A leucine on a loop near the N terminus marks this site on the putative DnaT-like domain-containing protein from Alphaproteobacteria. Both helices of the starting 87-residue minibinder touched it, and they also ran along a nearby target helix.

Target sequence: MSLIVELGGGDNPAANAYADLGFANAHHALRGRDGWAEASEAARTAALLAATLHLDSAFAWKGSRKHPSQPLAWPRRGARDEEGALLTLVPDVVRRACAELALRALDGPLTPDIAPGGQPLREKAGEVEIAYAPGASPLPRHPAIERMLAGLVRPPEPLERA

Starting binder: HPSNRAAALRKALRSLRKDRRQYQGELAERRRRAREEGGGDEDEDEYDEIERAWERMYDELEREAQQRLRQAAPERERRRRRRRRHR

This is the structural model for those sequences.
Amino acid sequence: MSLIVELGGGDNPAANAYADLGFANAHHALRGRDGWAEASEAARTAALLAATLHLDSAFAWKGSRKHPSQPLAWPRRGARDEEGALLTLVPDVVRRACAELALRALDGPLTPDIAPGGQPLREKAGEVEIAYAPGASPLPRHPAIERMLAGLVRPPEPLERA
Amino acid sequence: HPSNRAAALRKALRSLRKDRRQYQGELAERRRRAREEGGGDEDEDEYDEIERAWERMYDELEREAQQRLRQAAPERERRRRRRRRHR
């Protein structure tokens, strides 16, 4: 499968990626990421597709899709950066996050499956009684990426102030 | 390990220029199609905005890569200095 990059208008129904190979290759070469350069072109392509799917599913983006029929979550209508400026395209930080997630996708799935009955509960740590909040997500998956994108994501609703 | 980074940067620059030409062709085709379908100034403004964003991105990456390649050339300079000292 080839990459068809979303240029920013949201009007290409075949778009499937936020970053092309040339962007990702330069991004990682500038950062000394030899593992990216050592991967095959097919593996890098698949990684960029996986990173794009992750960006579309794992974040609650501000605003709404610019066109109802667009294939990706970006561009958005009504999304503003931290200084209040309206974002009318795909933000550069989303393309950079796509490249960063793609590097991680070379090593395995970006959101590993957790089988039913294998949920990480503190109960598995021993035979003792357990007091915990069931159903809570146990681990941040990509905290550096989440920090890169924090200004574009809707704030989580606070459950309790500690 | 500097020579590996220089080779990776040169390869990345070739890849980047290829994709730059591809995006330029795609955007030009979209402008043509929009004009044929009666597109107005709003369409042209959006394509101009897209072009500006992508041109900035490619210019920055190419500039950074070229700067790193200049920094990664100390072996050629050290080799020239050794040759001059051993003449």

All structures and binding effects here were computed, and none is an experimental finding. Substitutions are always in the binder, and target residues are identified as such. Each mutant was built on and compared with the template, the best design up to that point.

The first mutant was Ile50Leu/Ala65Glu, both in helix 2. Ile50 had rested on target Leu7, Gly8 and Leu89, while Ala65 grazed target Leu30. Predicted affinity was far lower, and the starting design remained the template. No reliable binding pose emerged, so either the altered branching or the charge beside a leucine could have been responsible.

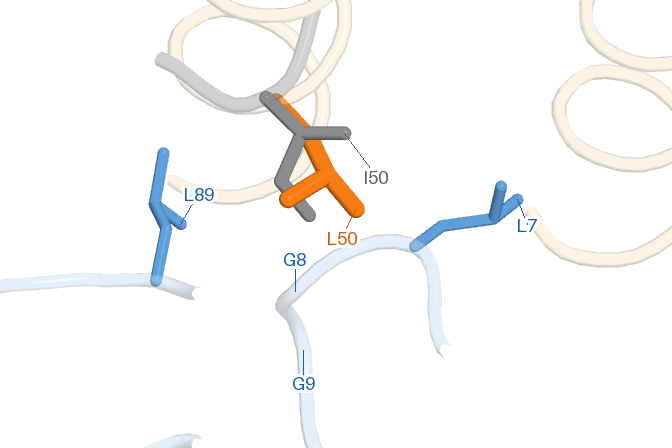
Ile50Leu near target Leu7, Gly8 and Leu89, with the old side chain gray, the new one orange and target residues blue. Throughout, dashed lines are the polar contacts of just the one model drawn; the description keeps to bonds found in a majority of the models.

In Glu49Tyr/Trp54Tyr, the glutamate had hydrogen-bonded to target Thr88 and touched Leu89. The tryptophan had covered target Val5, Leu7 and Arg95 and bonded to the Leu7 backbone. The pair was computed to be unfavorable. Tyr49 kept the glutamate's contacts, whereas Tyr54 lost target Val5 and the backbone bond, though the contacts alone did not establish which tyrosine was costly.

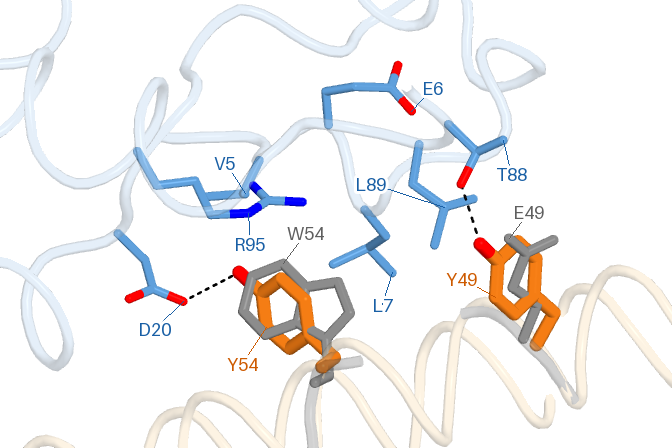
Trp54Tyr and Glu49Tyr with target Val5, Leu7, Thr88, Leu89 and Arg95.

Arg30Gln/Glu49Asp replaced an arginine that formed a salt bridge with target Asp11 and touched Asn12, along with the glutamate bonded to target Thr88. It was predicted to be tolerated, without displacing the template. Both shorter side chains made only glancing contact, suggesting that neither polar link was essential.

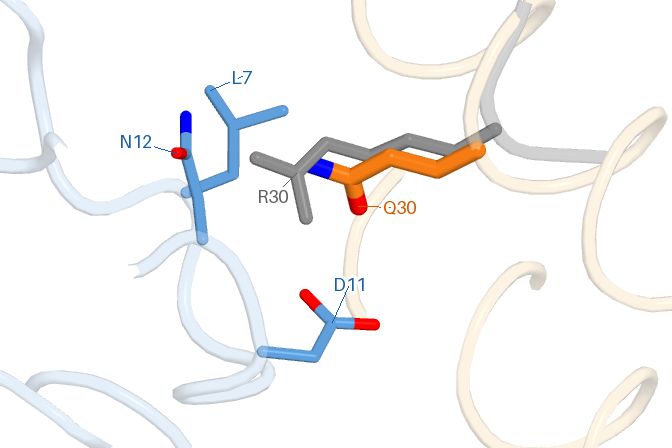
Arg30Gln beside target Leu7, Asp11 and Asn12.

Next came Ala12His/Asp19His/Glu26Ala/Glu49His. Ala12 had sat against target Asn25 and Ala26, Asp19 against target Asp20 and Gly22, Glu26 against target Leu7, and Glu49 against target Thr88 and Leu89. Predicted affinity was essentially unchanged. His12 shifted to target Ala29 and His19 lay on target Leu21 and Gly22. Relief of the repulsion between aspartates may have offset the lost hydrogen bonds.

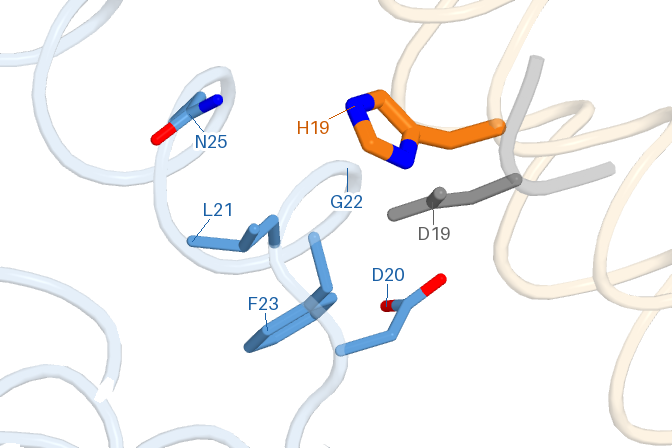
Asp19His near target Asp20, Leu21 and Gly22.

Leu9Phe/Glu49Gln/Ile50Ser/Met57Gln altered Leu9, on target Ala29 and Leu30, Met57, on target Phe23, and the adjacent pair that touched target Leu89. This was predicted to destabilize the complex severely. Phe9 and Gln49 preserved their contacts, but Ser50 made only a hydrogen bond to the target Leu7 backbone, and Gln57 left target Phe23 for Asp92. Polar bonds were probably a poor exchange for nonpolar packing.

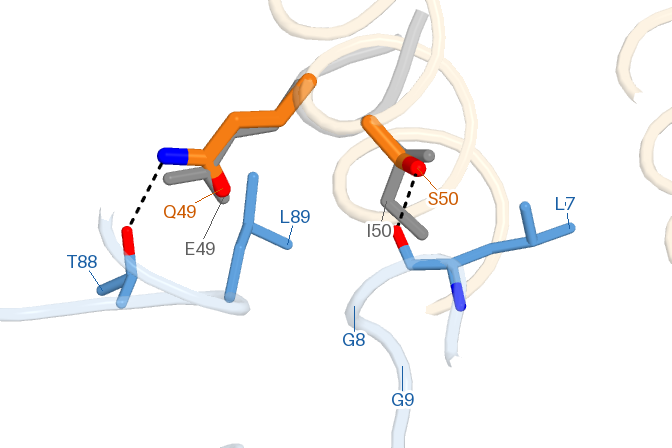
Ile50Ser and Glu49Gln with target Leu7, Gly8, Thr88 and Leu89.

Glu64Met/Ala65Val changed two neighbors of target Leu30, which the glutamate lay against and the alanine scarcely reached. Predicted affinity was higher, and this mutant became the template. Both new side chains packed against that leucine, which plausibly preferred a nonpolar cover to a nearby carboxylate.

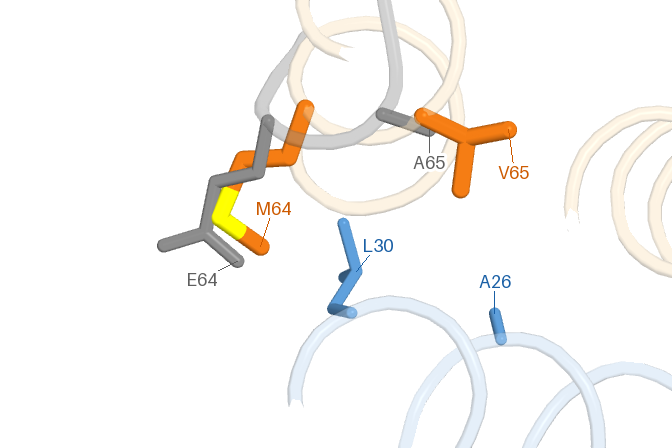
Glu64Met and Ala65Val beside target Ala26 and Leu30.

In His1Phe/Leu9Phe/Arg30Lys/Leu61Lys, the original residues had respectively brushed target Asp34, touched target Ala29, bridged to target Asp11 and rested on target Phe23. The combination was computed to be neutral and was not kept. Phe1 made no lasting contact, Phe9 added target Leu30, and Lys30 preserved the salt bridge. Lys61 lay on target Phe23 and Ala26, its aliphatic stem presumably standing in for leucine.

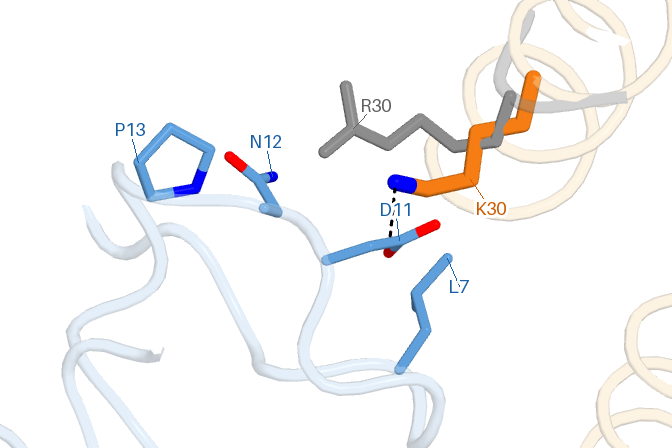
Arg30Lys near target Asp11 and Asn12.

Ser15Gly/Asp19Ile/Ile50Leu/Leu61Met followed. Ser15 had hydrogen-bonded to target Asn25, and Asp19 to the backbone of target Leu21 and Gly22. Ile50 had touched target Leu7, Gly8 and Leu89, and Leu61 target Phe23. The set was predicted to be highly damaging. Those hydrogen bonds vanished and Leu50 lost target Leu7, although Met61 held its place. This second large decline with Leu50 cast suspicion on it, but glycine may also have weakened helix 1.

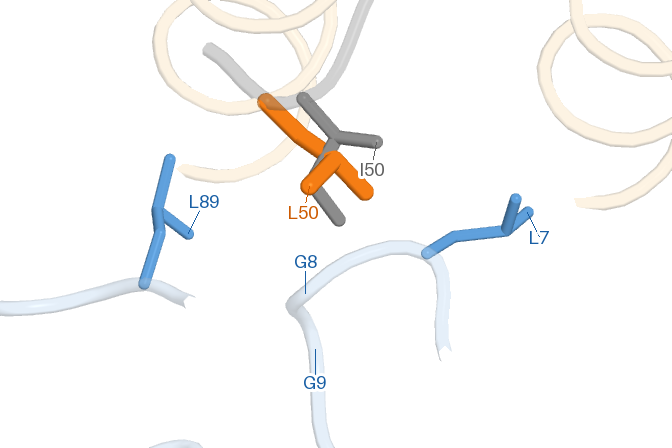
Ile50Leu with target Leu7, Gly8, Gly9 and Leu89.

Ser15Val/Gln22Ala/Leu27Ile/Glu49Asn replaced the hydrogen-bond partners of target Asn25 and Thr88, a glutamine with no steady contact, and a leucine lying on target Leu7. Predicted affinity fell. Val15 rested on target Gly22, while Ile27 and Asn49 nearly lost touch with the target. Since the Thr88 bond had been dispensable earlier, positions 15 and 27 were the likelier causes.

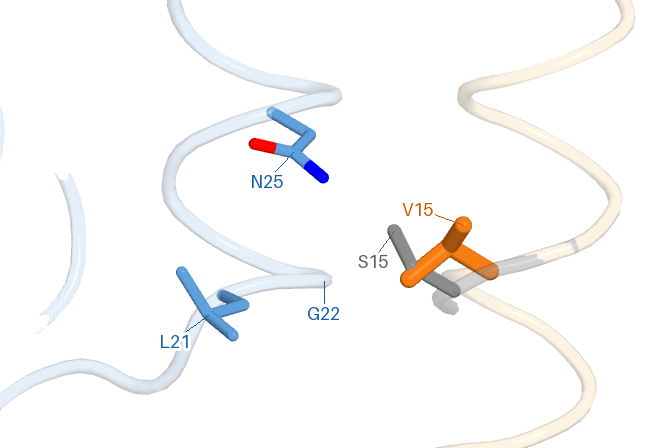
Ser15Val near target Leu21, Gly22 and Asn25.

Leu9Thr/Glu26Asp/Leu27Phe/Arg30Ser lay wholly in helix 1. Leu9 had touched target Ala29, Glu26 and Leu27 had met target Leu7, and Glu26 and Arg30 had bonded to target Asn12 and Asp11, respectively. The mutant was computed to be unfavorable. Phe27 stayed on target Leu7, but Thr9 hardly reached its partner, and Asp26 and Ser30 had none. They were probably too short to engage the loop together.

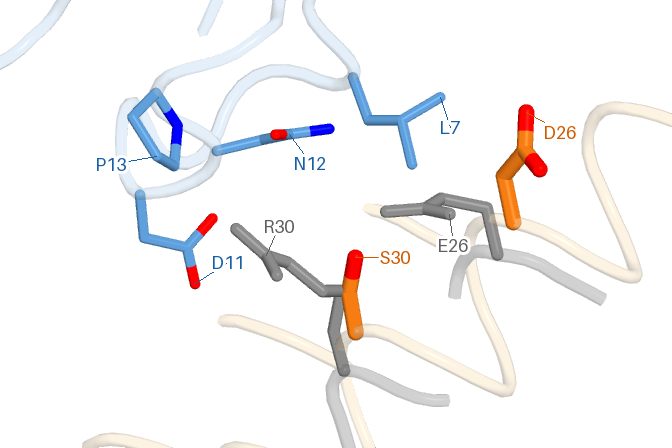
Arg30Ser and Glu26Asp with target Leu7, Asp11 and Asn12.

In Lys11Leu/Arg30Leu/Ile50Val/Ala53Arg, Lys11 had been close to the like charge of target Arg44, and Arg30 had paired with target Asp11. Ile50 had lain on target Leu7, Gly8 and Leu89, the last of which Ala53 only skimmed. The substitutions were predicted to be advantageous and gave the new template. Leu11 packed on target Asn25 and Ala37, Leu30 on target Asp11 and Asn12, and Val50 on both target leucines. Arg53 hydrogen-bonded to target Thr88, including its backbone, as Glu49 lost its bond there. Less repulsion and added packing may have outweighed the missing salt bridge, but no single contribution was isolated.

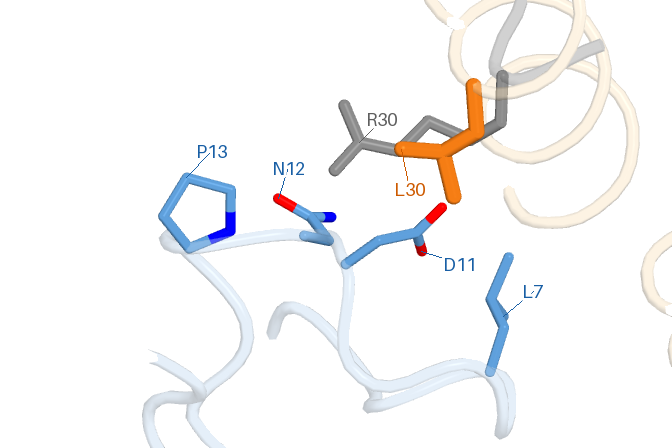
Arg30Leu beside target Asp11 and Asn12.

Ala12Phe/Leu30Val/Glu46Asp/Tyr58His changed the alanine facing target Asn25 and Ala26, the leucine on target Asp11 and Asn12, the glutamate paired with target Lys66, and the tyrosine bonded to target Asp20. Predicted affinity dropped sharply. The binder adopted a different pose, with Val30 on target Leu89, Asp46 paired with target Arg80 and His58 disengaged. Phe12 may have crowded the target helix, although histidine had been accommodated there, so bulk alone was an incomplete explanation.

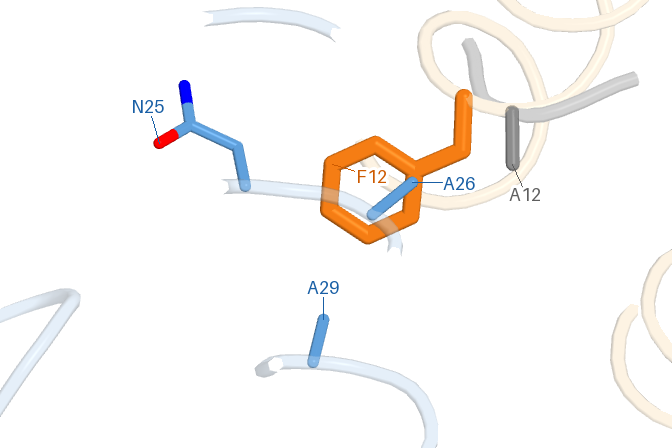
Ala12Phe with target Asn25, Ala26 and Ala29, the old binder laid onto the new pose.

Asn4Lys/Tyr23Ser involved an asparagine at the fringe of target Asp34 and Glu38 and a tyrosine on target Leu7. No appreciable change in affinity was predicted, and the template stood. Lys4 gained a salt bridge to target Glu38 while Ser23 gave up its packing, so the effects either cancelled or were both small.

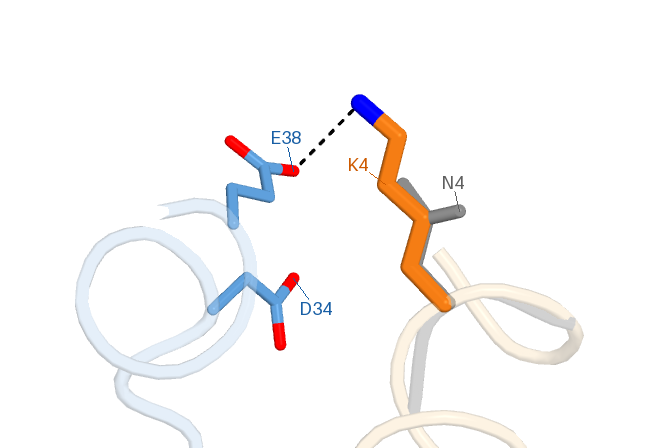
Asn4Lys near target Asp34 and Glu38.

In Arg5Gln/Asp19Thr/Arg21Gln/Tyr23Phe, Arg5 had touched target Gly32 and paired with Asp34, and Asp19 had bonded to the target backbone beside Asp20. Arg21 had no stable partner, and Tyr23 lay on target Leu7. These substitutions were predicted to be tolerated but were not adopted. Gln5 lost the salt bridge, Thr19 packed on target Asp20 and Gly22, and Phe23 stayed on target Leu7. The salt bridge and tyrosine hydroxyl seemed to add little.

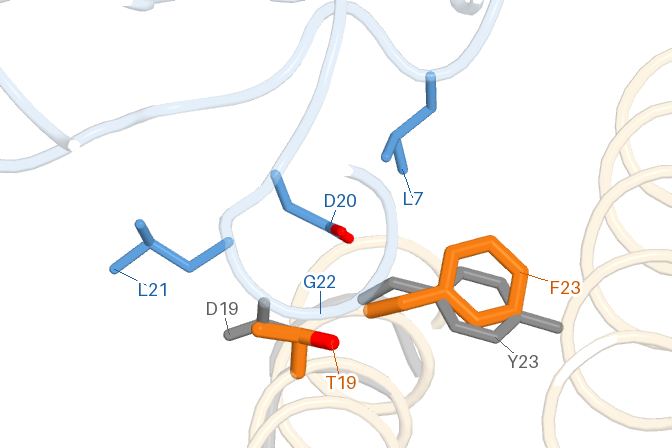
Asp19Thr and Tyr23Phe with target Leu7, Asp20 and Gly22.

Arg5Gln/Glu26Gln/Asp41Pro/Trp54Ile replaced the same arginine, a glutamate now only grazing target Ile4, Val5 and Leu7, an unengaged aspartate, and the tryptophan spanning target Val5, Leu7 and Arg95. Predicted affinity stayed about level. Ile54 retained only target Leu7, while Gln26 bonded to the target Val5 backbone and binder Met57 reached target Arg95, perhaps in compensation.

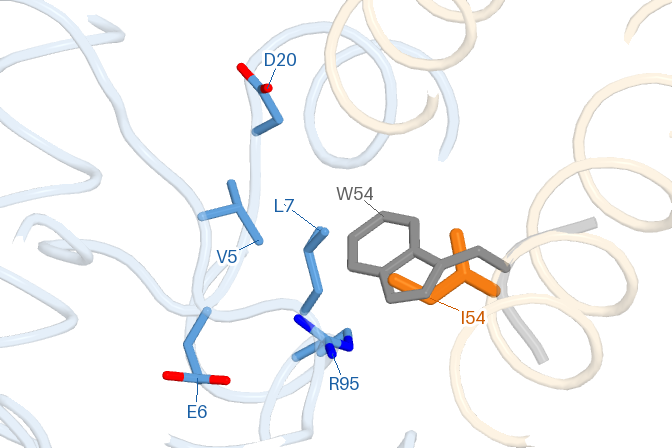
Trp54Ile beside target Val5, Leu7 and Arg95.

Leu9Ala/Arg53Phe/Trp54Phe/Tyr58Phe removed the leucine on target Ala29 and the side chains bonded to target Thr88, the Leu7 backbone and Asp20. It was predicted neither to stabilize nor to destabilize the complex. Ala9 and Phe58 contributed little or no contact, Phe53 moved onto target Asp92 and Arg95, and Phe54 covered target Leu7 and Arg95. Aromatic packing may have made up for the hydrogen bonds. The earlier decline with Tyr54 therefore could not be attributed simply to losing tryptophan.

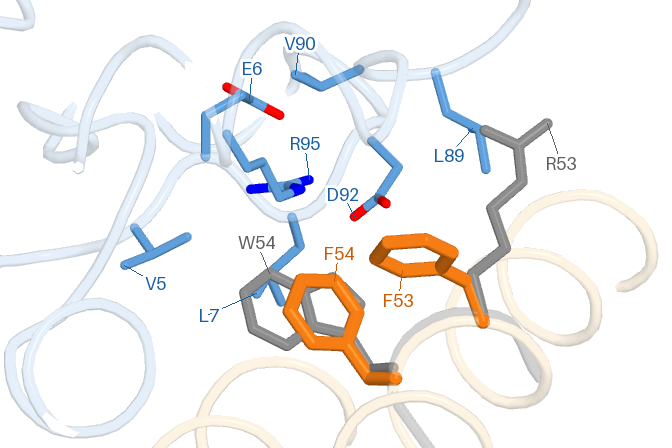
Trp54Phe and Arg53Phe with target Leu7, Asp92 and Arg95.

The best design overall was Lys11Leu/Arg30Leu/Ile50Val/Ala53Arg/Glu64Met/Ala65Val, with higher predicted affinity than the start and a confidently modelled interface.

Final binder: HPSNRAAALRLALRSLRKDRRQYQGELAELRRRAREEGGGDEDEDEYDEVERRWERMYDELERMVQQRLRQAAPERERRRRRRRRHR

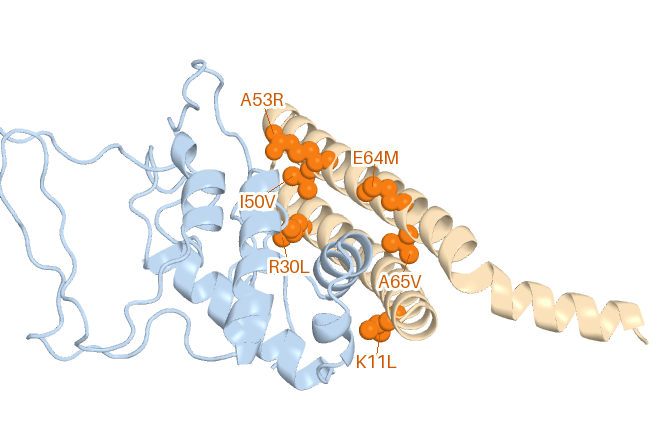
The whole final complex, target pale blue and binder pale orange, with side chains that differ from the start as orange spheres.

The predictions favor nonpolar cover for the target's leucines. Binder position 50, against target Leu7 and Leu89, suited beta-branched valine or isoleucine, with Leu27 and a hydrophobic residue at 54 also covering target Leu7. Met64 and Val65 suited target Leu30, and Met57 suited target Phe23. The favored design also had uncharged leucines at 11 and 30, Ser15 bonded to target Asn25, and Arg53 at target Thr88, although that arginine was replaceable. Gaining or losing peripheral salt bridges often made little predicted difference.

The predictions argue against leucine or serine at 50, glutamate at 65, glutamine at 57, losing Ser15, and shortening 26 and 30 together. They also caution against the combination that shifted the pose, which included Phe12 and Asp46. Each of these inferences rests on mutants with several substitutions.